The starting design is a 118-residue nanobody (VHH) directed at a DUF960 domain-containing protein from Eubacteriales, and it sits across a helical face of the target and a neighbouring strand. The structures and outcomes described here are model-based predictions, and none has been tested experimentally.

Target sequence: MFDDQKFLTCGVENEIPSWLTNLMWHMVLTMEVESKDYLQVFRLTKTPVGQHIVHEQEQPPYRYELDVSCDDAVDTKVFVIDNLTHSTMLLAEEY

Starting design: QVQLVETGGGLVQAGGSLRLSCATSGFTLSTDNAGWYRQAPGKERELVASILGEDAIYYADSVKGRFTISRDNAKNTISLEMNSLKPDDTAVYYCNILDSEQLRLVNWGQGTQVTVSS

The two are predicted to dock like this:
Amino acid sequence: MFDDQKFLTCGVENEIPSWLTNLMWHMVLTMEVESKDYLQVFRLTKTPVGQHIVHEQEQPPYRYELDVSCDDAVDTKVFVIDNLTHSTMLLAEEY
Amino acid sequence: QVQLVETGGGLVQAGGSLRLSCATSGFTLSTDNAGWYRQAPGKERELVASILGEDAIYYADSVKGRFTISRDNAKNTISLEMNSLKPDDTAVYYCNILDSEQLRLVNWGQGTQVTVSS
Repeated sequence: MFDDQKFLTCGVENEIPSWLTNLMWHMVLTMEVESKDYLQVFRLTKTPVGQHIVHEQEQPPYRYELDVSCDDAVDTKVFVIDNLTHSTMLLAEEY
Repeated sequence: QVQLVETGGGLVQAGGSLRLSCATSGFTLSTDNAGWYRQAPGKERELVASILGEDAIYYADSVKGRFTISRDNAKNTISLEMNSLKPDDTAVYYCNILDSEQLRLVNWGQGTQVTVSS
């Protein structure tokens, strides 16, 4: 799951810096869990020193948090969805 | 074939220092996201530091102020400088890189053992 071609929506590409979209892909690919849910949720919030990231899935429950030092943080919610033959990263508002 | 080779591990007393190096072959580093992970016996692999894009950096709370990640594109290497080492830092250390063009992991290397004696 998440092993096929990966796509970004125009909304993600326009709103989120490429290091952060790549980090979210990296987090999905390296997460240690019994099985990956088809829906991965990222909650992105700005902090005084950078980016706070919460990565979650519902089943089985998984939650992981990072604080990254940067100057280009964003406030948004992102979904990463595996659709049998490919995966798509999209803003939650685009769902 | 893309390969990662971790070096620089060893046995060191608590309070000591080590510098780990991750050499990549078959892959030219640029601003690809890269990280150092560690795995102690019977535990899951833990992310300890990442260098992201040009200058975004993550450190796990357990290593902040003690570890420094860096990237040298001319040498095609990612490094982890470890200072003030503690017995709890004992683990096999691995690097990993996301190929930003293919959005796939580069294969994991064998890792390098770090052992910190009290």

Numbering is sequential along each chain and follows no antibody scheme. In the binder's CDR1, Asn33 hydrogen-bonds to the backbone of target Trp19. In CDR2, Leu52 packs against target Trp19, Leu23 and Val68, Ala56 against Trp19, and Tyr58 against Leu66, while Ile57 forms a backbone-to-backbone hydrogen bond with target Ser69.

CDR3 follows the helical face. Its Asn96 hydrogen-bonds to target His26, Leu98 rests on Asn22 and His26, Leu103 meets Trp25 and Lys6, and Leu105 covers Leu29 and Thr30. In the framework, Arg45 makes a backbone hydrogen bond to target Glu32, and Glu44 lies against that same residue despite their like charges. Each trial mutates the binder and is compared with the baseline, the best design up to that point.

Trial 1 introduces p.Gly53Val, p.Ile97Arg and p.Ser100Arg, and the variant is predicted to bind far more weakly than the baseline. The original residues only graze target Trp19, His26 and Asn22, respectively, and the variant cannot be placed reliably. Larger side chains may crowd the helical face, but no single cause can be identified.

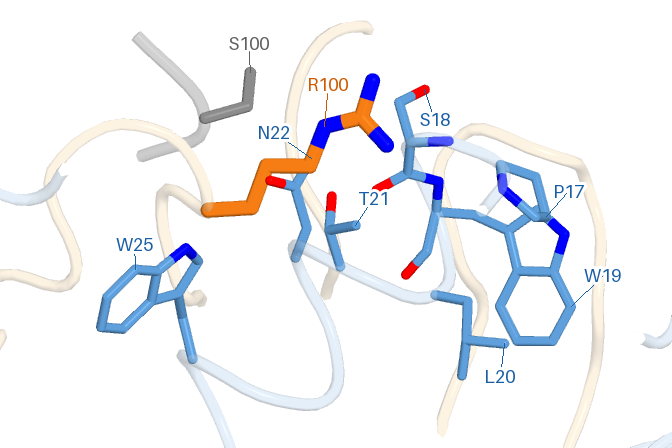
p.Ser100Arg is laid onto the baseline pose near target Trp19, Thr21 and Asn22, with the old side chain gray, the new one orange and target residues blue. Each close-up shows one of several predicted models, with close polar atoms joined by dashes; the text counts only contacts that most of the models share.

Trial 2 combines p.Leu52Val, p.Ile57Lys and p.Ser100Ala, and predicted affinity worsens sharply. The shorter Val52 keeps target Trp19 and Leu23 but no longer reaches Val68. Lys57 loses the backbone bond to target Ser69, while Ala100 remains marginal. Binder Ala56 also leaves target Trp19, and binder Arg45 loses its bond to Glu32. A loosened CDR2 is a plausible explanation, even though binder Tyr58 gains a hydrogen bond to target Tyr64.

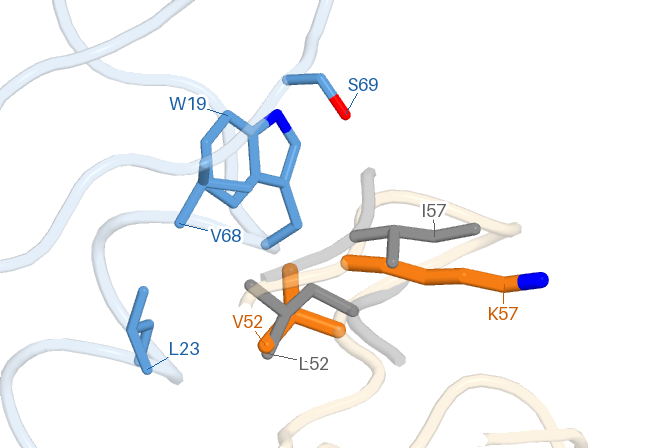
p.Leu52Val and p.Ile57Lys are shown with target Trp19, Leu23, Val68 and Ser69.

Trial 3 pairs p.Leu52Phe with p.Ile57Leu, and the variant ranks below the baseline for predicted binding. Phe52 touches the same target residues as leucine, Trp19, Leu23 and Val68, and Leu57 retains the backbone bond to Ser69. Both mutations preserve hydrophobic character, and the contacts do not explain the decline.

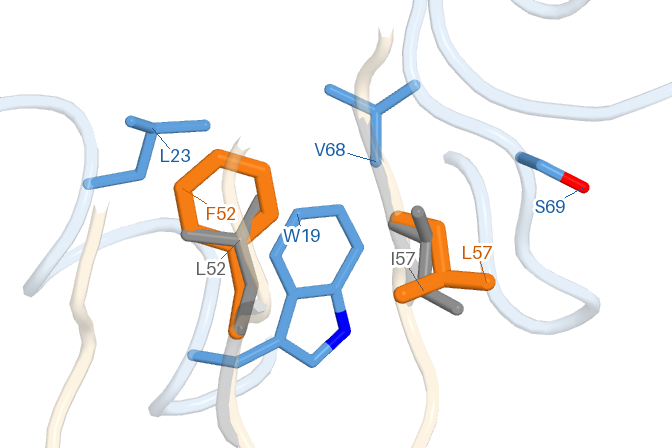
p.Leu52Phe and p.Ile57Leu are shown with target Trp19, Leu23, Val68 and Ser69.

Trial 4 makes p.Leu52Ala, p.Tyr58Phe and p.Ser100Ile, and the variant is expected to bind about as well as the baseline, which stays in place. Ala52 gives up most of leucine's packing, Phe58 still rests on target Leu66, and Ile100 now packs against target Asn22. Binder Asn33 trades its bond to target Trp19 for packing on Asn22 and His26, and binder Tyr37 reaches Thr30. These gains may offset the smaller residue at 52. The hydroxyl of binder Tyr58 appears dispensable in this combination.

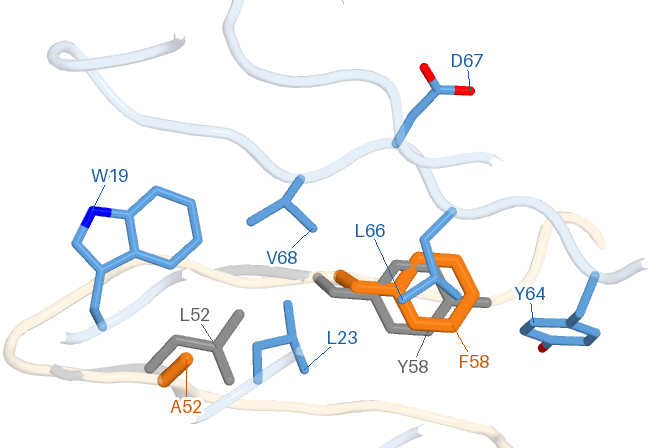
p.Tyr58Phe and p.Leu52Ala are shown with target Trp19, Leu23, Tyr64, Leu66 and Val68.

In trial 5, p.Tyr58Ile and p.Leu98Trp lower predicted affinity substantially. No dependable pose emerges to show what replaces the packing of Tyr58 on target Leu66, or of Leu98 on target Asn22 and His26. Isoleucine removes a flat ring from one side of the interface while tryptophan adds considerable bulk to the other, and either could disturb the fit.

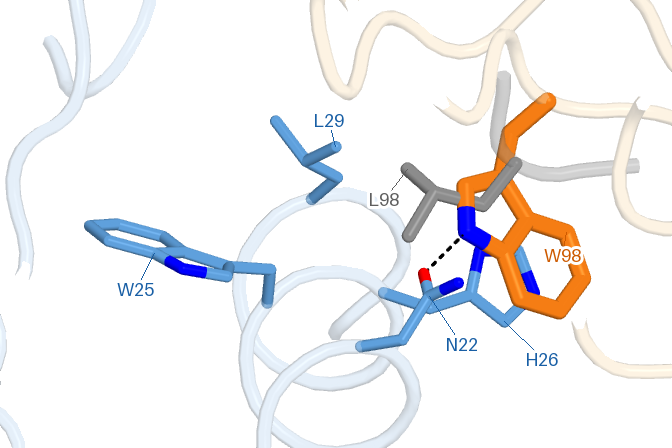
p.Leu98Trp is shown with target Asn22, Trp25, His26 and Leu29.

Trial 6 introduces p.Ile57Leu, p.Tyr58Gly and p.Leu105Tyr, and the variant ranks far below the baseline for predicted binding. Its placement is uncertain. Glycine removes the side chain that covers target Leu66 and may make CDR2 more flexible beside the Ser69 bond. Tyr105 puts a larger, partly polar group where leucine meets target Leu29 and Thr30. These effects cannot be separated.

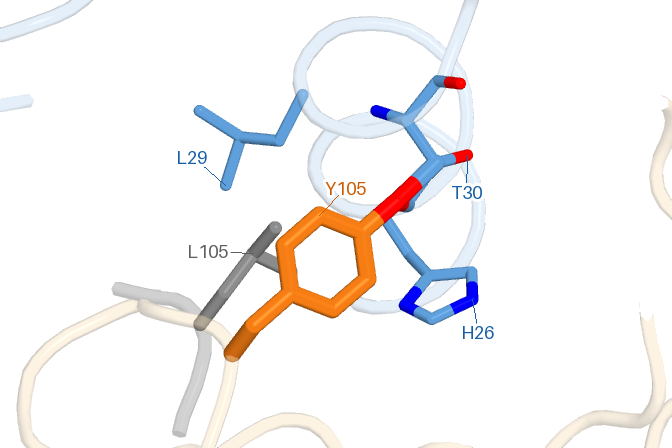
p.Leu105Tyr is shown with target His26, Leu29 and Thr30.

Trial 7 carries p.Gly53Tyr, p.Ala56Ile and p.Tyr58Arg, and binding is predicted to be much weaker. Gly53 and Ala56 are small residues beside target Trp19, so enlarging both may obstruct the approach of CDR2. Arg58 also brings a charge to the hydrophobic contact with target Leu66. The variant has no trustworthy pose against which to check these explanations.

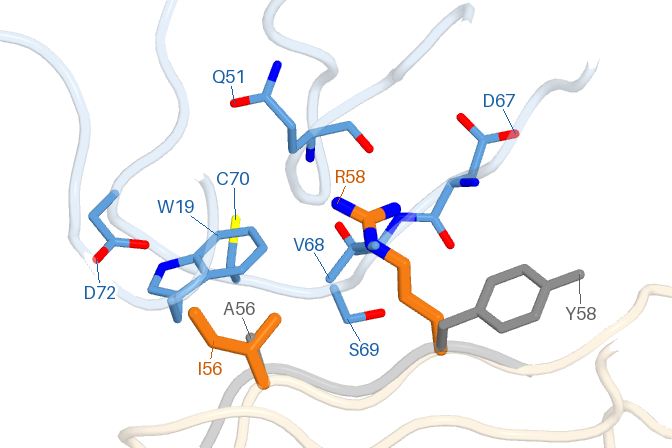
p.Tyr58Arg and p.Ala56Ile are laid onto the baseline pose near target Trp19, Asp67, Val68, Ser69 and Cys70.

Trial 8 pairs p.Leu52Ile with p.Leu98Tyr, and predicted affinity worsens. Ile52 keeps leucine's partners, while Tyr98 extends from target Asn22 and His26 to Trp25 and Leu29. Binder Tyr58 gains a bond to target Tyr64, and binder Glu44 moves clear of the like-charged Glu32. However, binder Asn33 and Arg45 lose their hydrogen bonds to target Trp19 and Glu32. The wider coverage may come at the cost of a shifted pose.

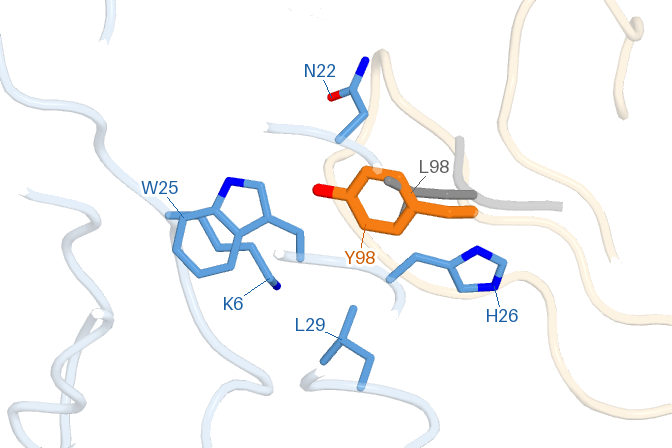
p.Leu98Tyr is shown with target Asn22, Trp25, His26 and Leu29.

Trial 9 combines p.Asp55Ala and p.Leu105Tyr, and the variant falls far below the baseline in predicted binding. Position 55 only brushes target Ser69 before and after. Tyr105 abandons target Leu29 and Thr30 to pack against and hydrogen-bond to His26. Binder Asn96 and Arg45 lose their hydrogen bonds, and binder Leu52 leaves target Leu23. Together with trial 6, this suggests that tyrosine fits poorly at 105, although neither trial isolates it.

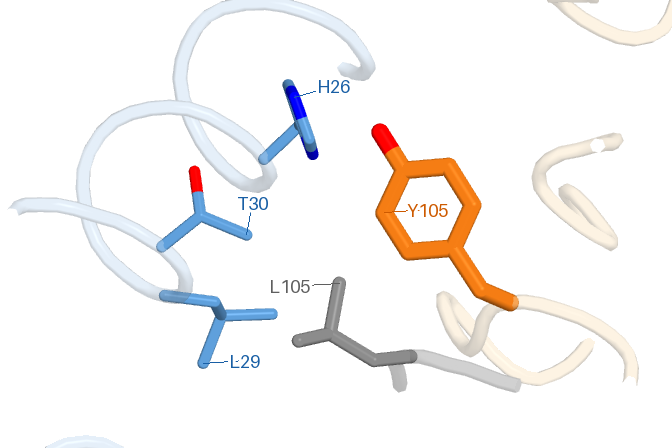
p.Leu105Tyr is shown with target His26, Leu29 and Thr30.

Trial 10 makes p.Asp32Gln and p.Leu98Phe, and the variant is predicted to bind more tightly. Binder position 32 has no persistent target contact in either form. Phe98 retains target Asn22 and His26 and adds Trp25 and Leu29. Binder Tyr37 gains a hydrogen bond to His26, while binder Leu103 releases Trp25.

A nonpolar ring plausibly suits this largely aromatic and aliphatic patch. It reaches the same residues as Tyr98, with no hydroxyl to accommodate and with the Asn33 and Arg45 bonds intact. Removing the charge at 32 could also contribute. Both mutations enter the baseline.

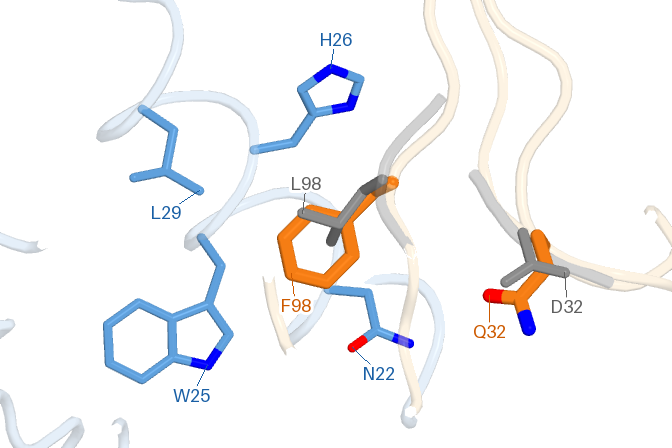
The p.Leu98Phe and p.Asp32Gln variant is shown with target Asn22, Trp25, His26 and Leu29.

In trial 11, p.Thr31Asn and p.Ile57Thr reduce predicted affinity. Neither residue at binder position 31 holds a steady contact with the target. Thr57 keeps the bond to target Ser69, which uses the main chain and does not require isoleucine. The contacts leave this result unexplained.

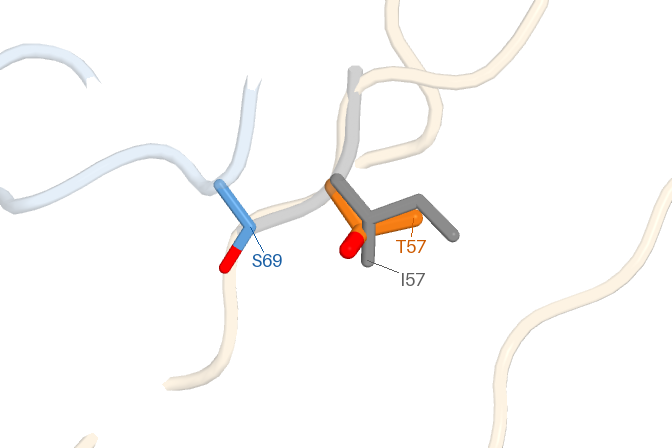
p.Ile57Thr is shown with target Ser69.

Trial 12 introduces p.Asn33Ile and the reversion p.Phe98Leu, and the variant ranks far below the baseline for predicted binding. Ile33 packs against target Asn22 and Leu23, but its side chain cannot hydrogen-bond to the Trp19 backbone. Leu98 withdraws from target Trp25 and Leu29, and binder Asn96 loses its bond to His26. Binder Leu103 regains Trp25, but the combined loss of polar contacts and aromatic coverage probably outweighs this.

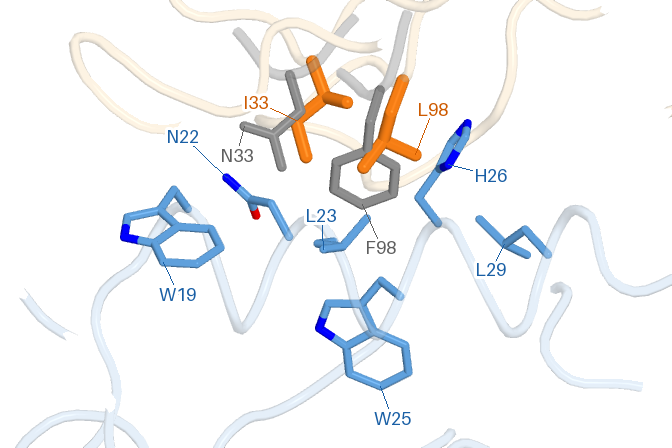
p.Phe98Leu and p.Asn33Ile are shown with target Trp19, Asn22, Leu23, Trp25, His26 and Leu29.

Trial 13 pairs p.Ala34Val with p.Ile57Thr, and the variant is expected to bind about as well as the baseline, which is retained. Position 34 stays out of steady contact, and Thr57 again preserves the bond to target Ser69. At target His26, new packing from binder Tyr37 may compensate for a lost hydrogen bond from binder Asn96. Threonine therefore seems tolerable at 57.

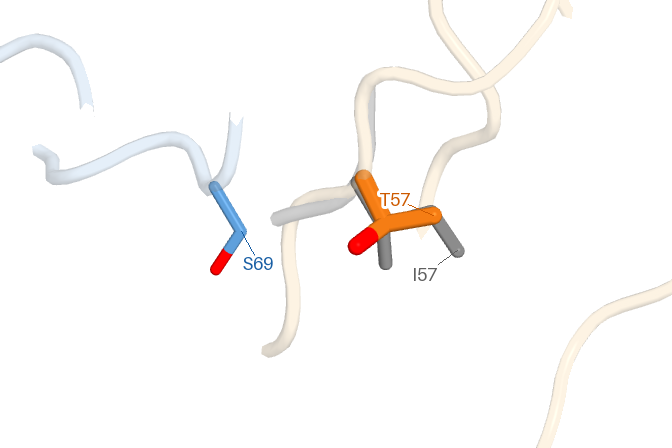
p.Ile57Thr is shown beside target Ser69.

Trial 14 combines p.Tyr58Ile and p.Ser100Asn, and predicted affinity worsens. Ile58 keeps target Leu66 and adds Val68, Asn100 packs against target Asn22, and binder Arg45 forms a salt bridge with Glu32. However, binder Asn33 moves its hydrogen bond from target Trp19 to His26, and binder Tyr37 loses its own bond to His26. The rearrangement suggests that the added contacts come with a less favorable overall fit.

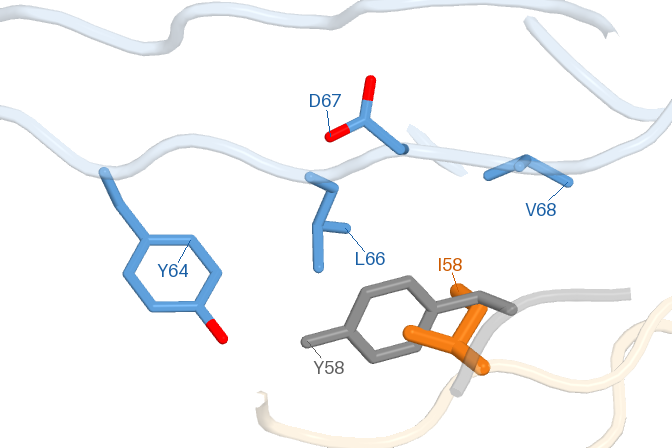
p.Tyr58Ile is shown with target Tyr64, Leu66, Asp67 and Val68.

Trial 15 carries p.Glu54Lys, p.Ile57Thr and p.Arg104Gly, and the variant ranks lower for predicted binding. Position 54 makes no lasting contact, Thr57 keeps target Ser69, and position 104 remains barely in reach of target Leu29. Binder Asn33 and Ala56 gain packing on target Trp19 and Cys70, respectively. Meanwhile, binder Phe98 loses target Asn22, Leu52 loses Leu23, and Asn96 loses its bond to His26. Glycine may loosen CDR3, which would matter even at a position with little direct contact.

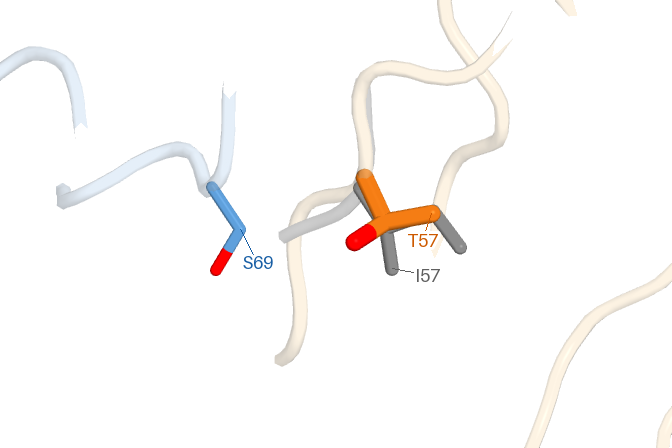
p.Ile57Thr is shown next to target Ser69.

Trial 16 makes p.Glu54Lys, p.Ile57Thr and p.Leu103Ile, and the variant is predicted to bind more tightly than the baseline. Lys54 has no steady partner, and Thr57 holds the bond to target Ser69. Ile103 gives up leucine's backbone bond to target Lys6 but packs against both Lys6 and Trp25. Binder Asn33 and Ala56 again gain packing on target Trp19 and Cys70, whereas Asn96 loses its bond to His26 and Leu105 leaves Leu29 and Thr30.

The two CDR2 mutations are shared with trial 15, so the contrast points to installing Ile103, retaining Arg104, or both. Isoleucine's branched hydrophobic side chain may fit well against the target's Trp25 ring. All three mutations are carried forward.

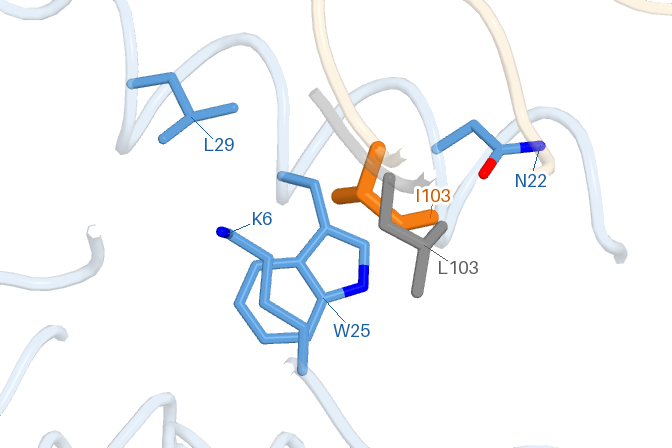
p.Leu103Ile is shown with target Lys6, Asn22, Trp25 and Leu29.

Trial 17 introduces p.Ala56Ile, p.Thr57Ser and p.Ile103Thr, and predicted affinity drops steeply. No reliable pose is obtained. Ile56 may be too large for the space alanine occupies against target Trp19 and Cys70, consistent with trial 7. Ser57 removes a methyl group at the Ser69 contact, and Thr103 offers less hydrophobic surface to target Lys6 and Trp25. Their individual contributions remain unknown.

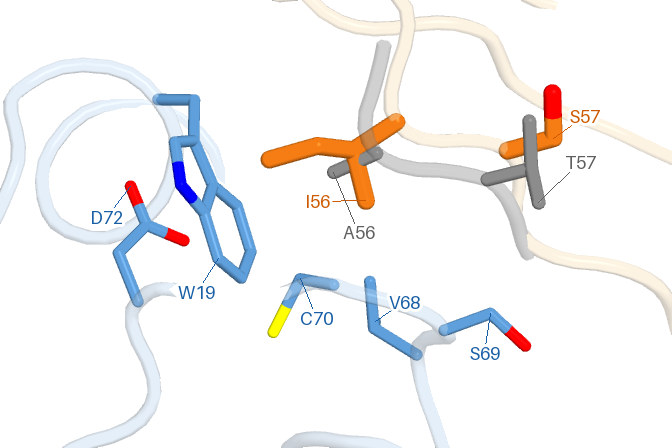
p.Ala56Ile and p.Thr57Ser are laid onto the baseline pose near target Trp19, Val68, Ser69 and Cys70.

Trial 18 pairs p.Leu52His with p.Tyr58Trp, and the variant ranks far below the baseline for predicted binding. Histidine puts a polar ring where leucine meets target Trp19 and Val68, and tryptophan enlarges the ring over target Leu66. Either might disrupt this hydrophobic patch, but the pose is too uncertain to tell.

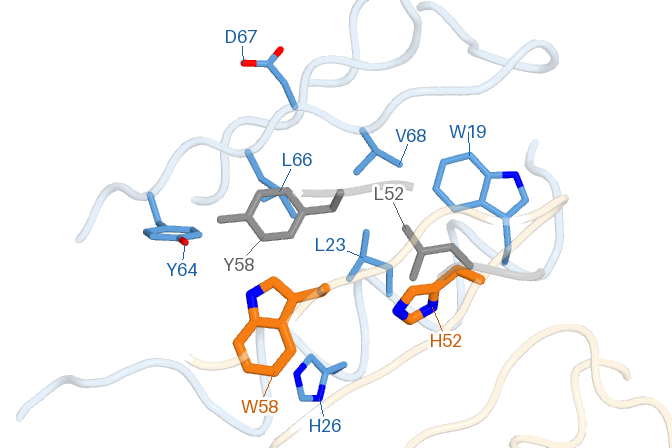
p.Leu52His and p.Tyr58Trp are shown with target Trp19, Leu23, Tyr64, Leu66 and Val68.

The best design overall comes from trial 16 and carries p.Asp32Gln, p.Glu54Lys, p.Ile57Thr, p.Leu98Phe and p.Leu103Ile. It is predicted to bind better than the starting design, and its interface is modelled with confidence.

Final design: QVQLVETGGGLVQAGGSLRLSCATSGFTLSTQNAGWYRQAPGKERELVASILGKDATYYADSVKGRFTISRDNAKNTISLEMNSLKPDDTAVYYCNIFDSEQIRLVNWGQGTQVTVSS

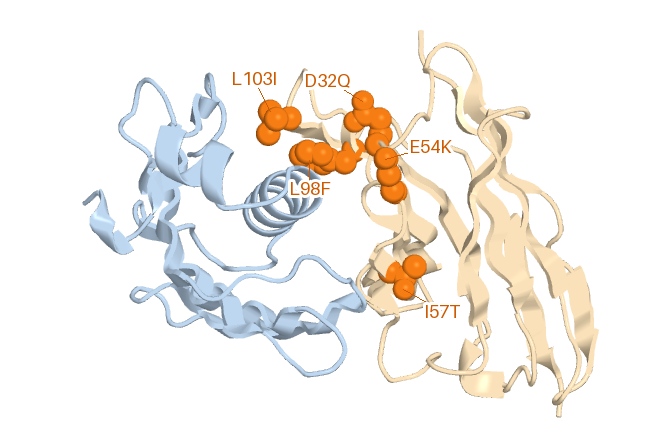
The final complex is shown with the target pale blue, the binder pale orange and side chains that differ from the start as orange spheres.

On the target's helical face, the predictions favor hydrophobic coverage of moderate size. Binder Phe98 spans target Asn22, Trp25 and His26, and binder Ile103 meets Lys6 and Trp25. Target His26 also receives packing from binder Leu105 and a hydrogen bond from binder Tyr37. At the binder's position 33, the preferred residue is asparagine, which can bond to the backbone of target Trp19.

Along the target strand, the predictions favor leucine at binder position 52 against Trp19 and Val68, a small alanine at 56 against Trp19 and Cys70, and tyrosine, or possibly phenylalanine, at 58 over Leu66. Position 57 should preserve the backbone bond to target Ser69, as both isoleucine and threonine can. Like charges persist between binder Glu44 and target Glu32 and between binder Asp55 and target Asp71, with no clear evidence that removing them helps.

The predictions disfavor binders with added bulk at 53 or 56, a polar ring at 52, residues other than tyrosine or phenylalanine among those tried at 58, tyrosine or tryptophan at 98, glycine at 104, or tyrosine at 105. Because every trial combines mutations, these preferences are inferences from combinations, and they favor side chains that add packing while leaving the existing fit largely intact.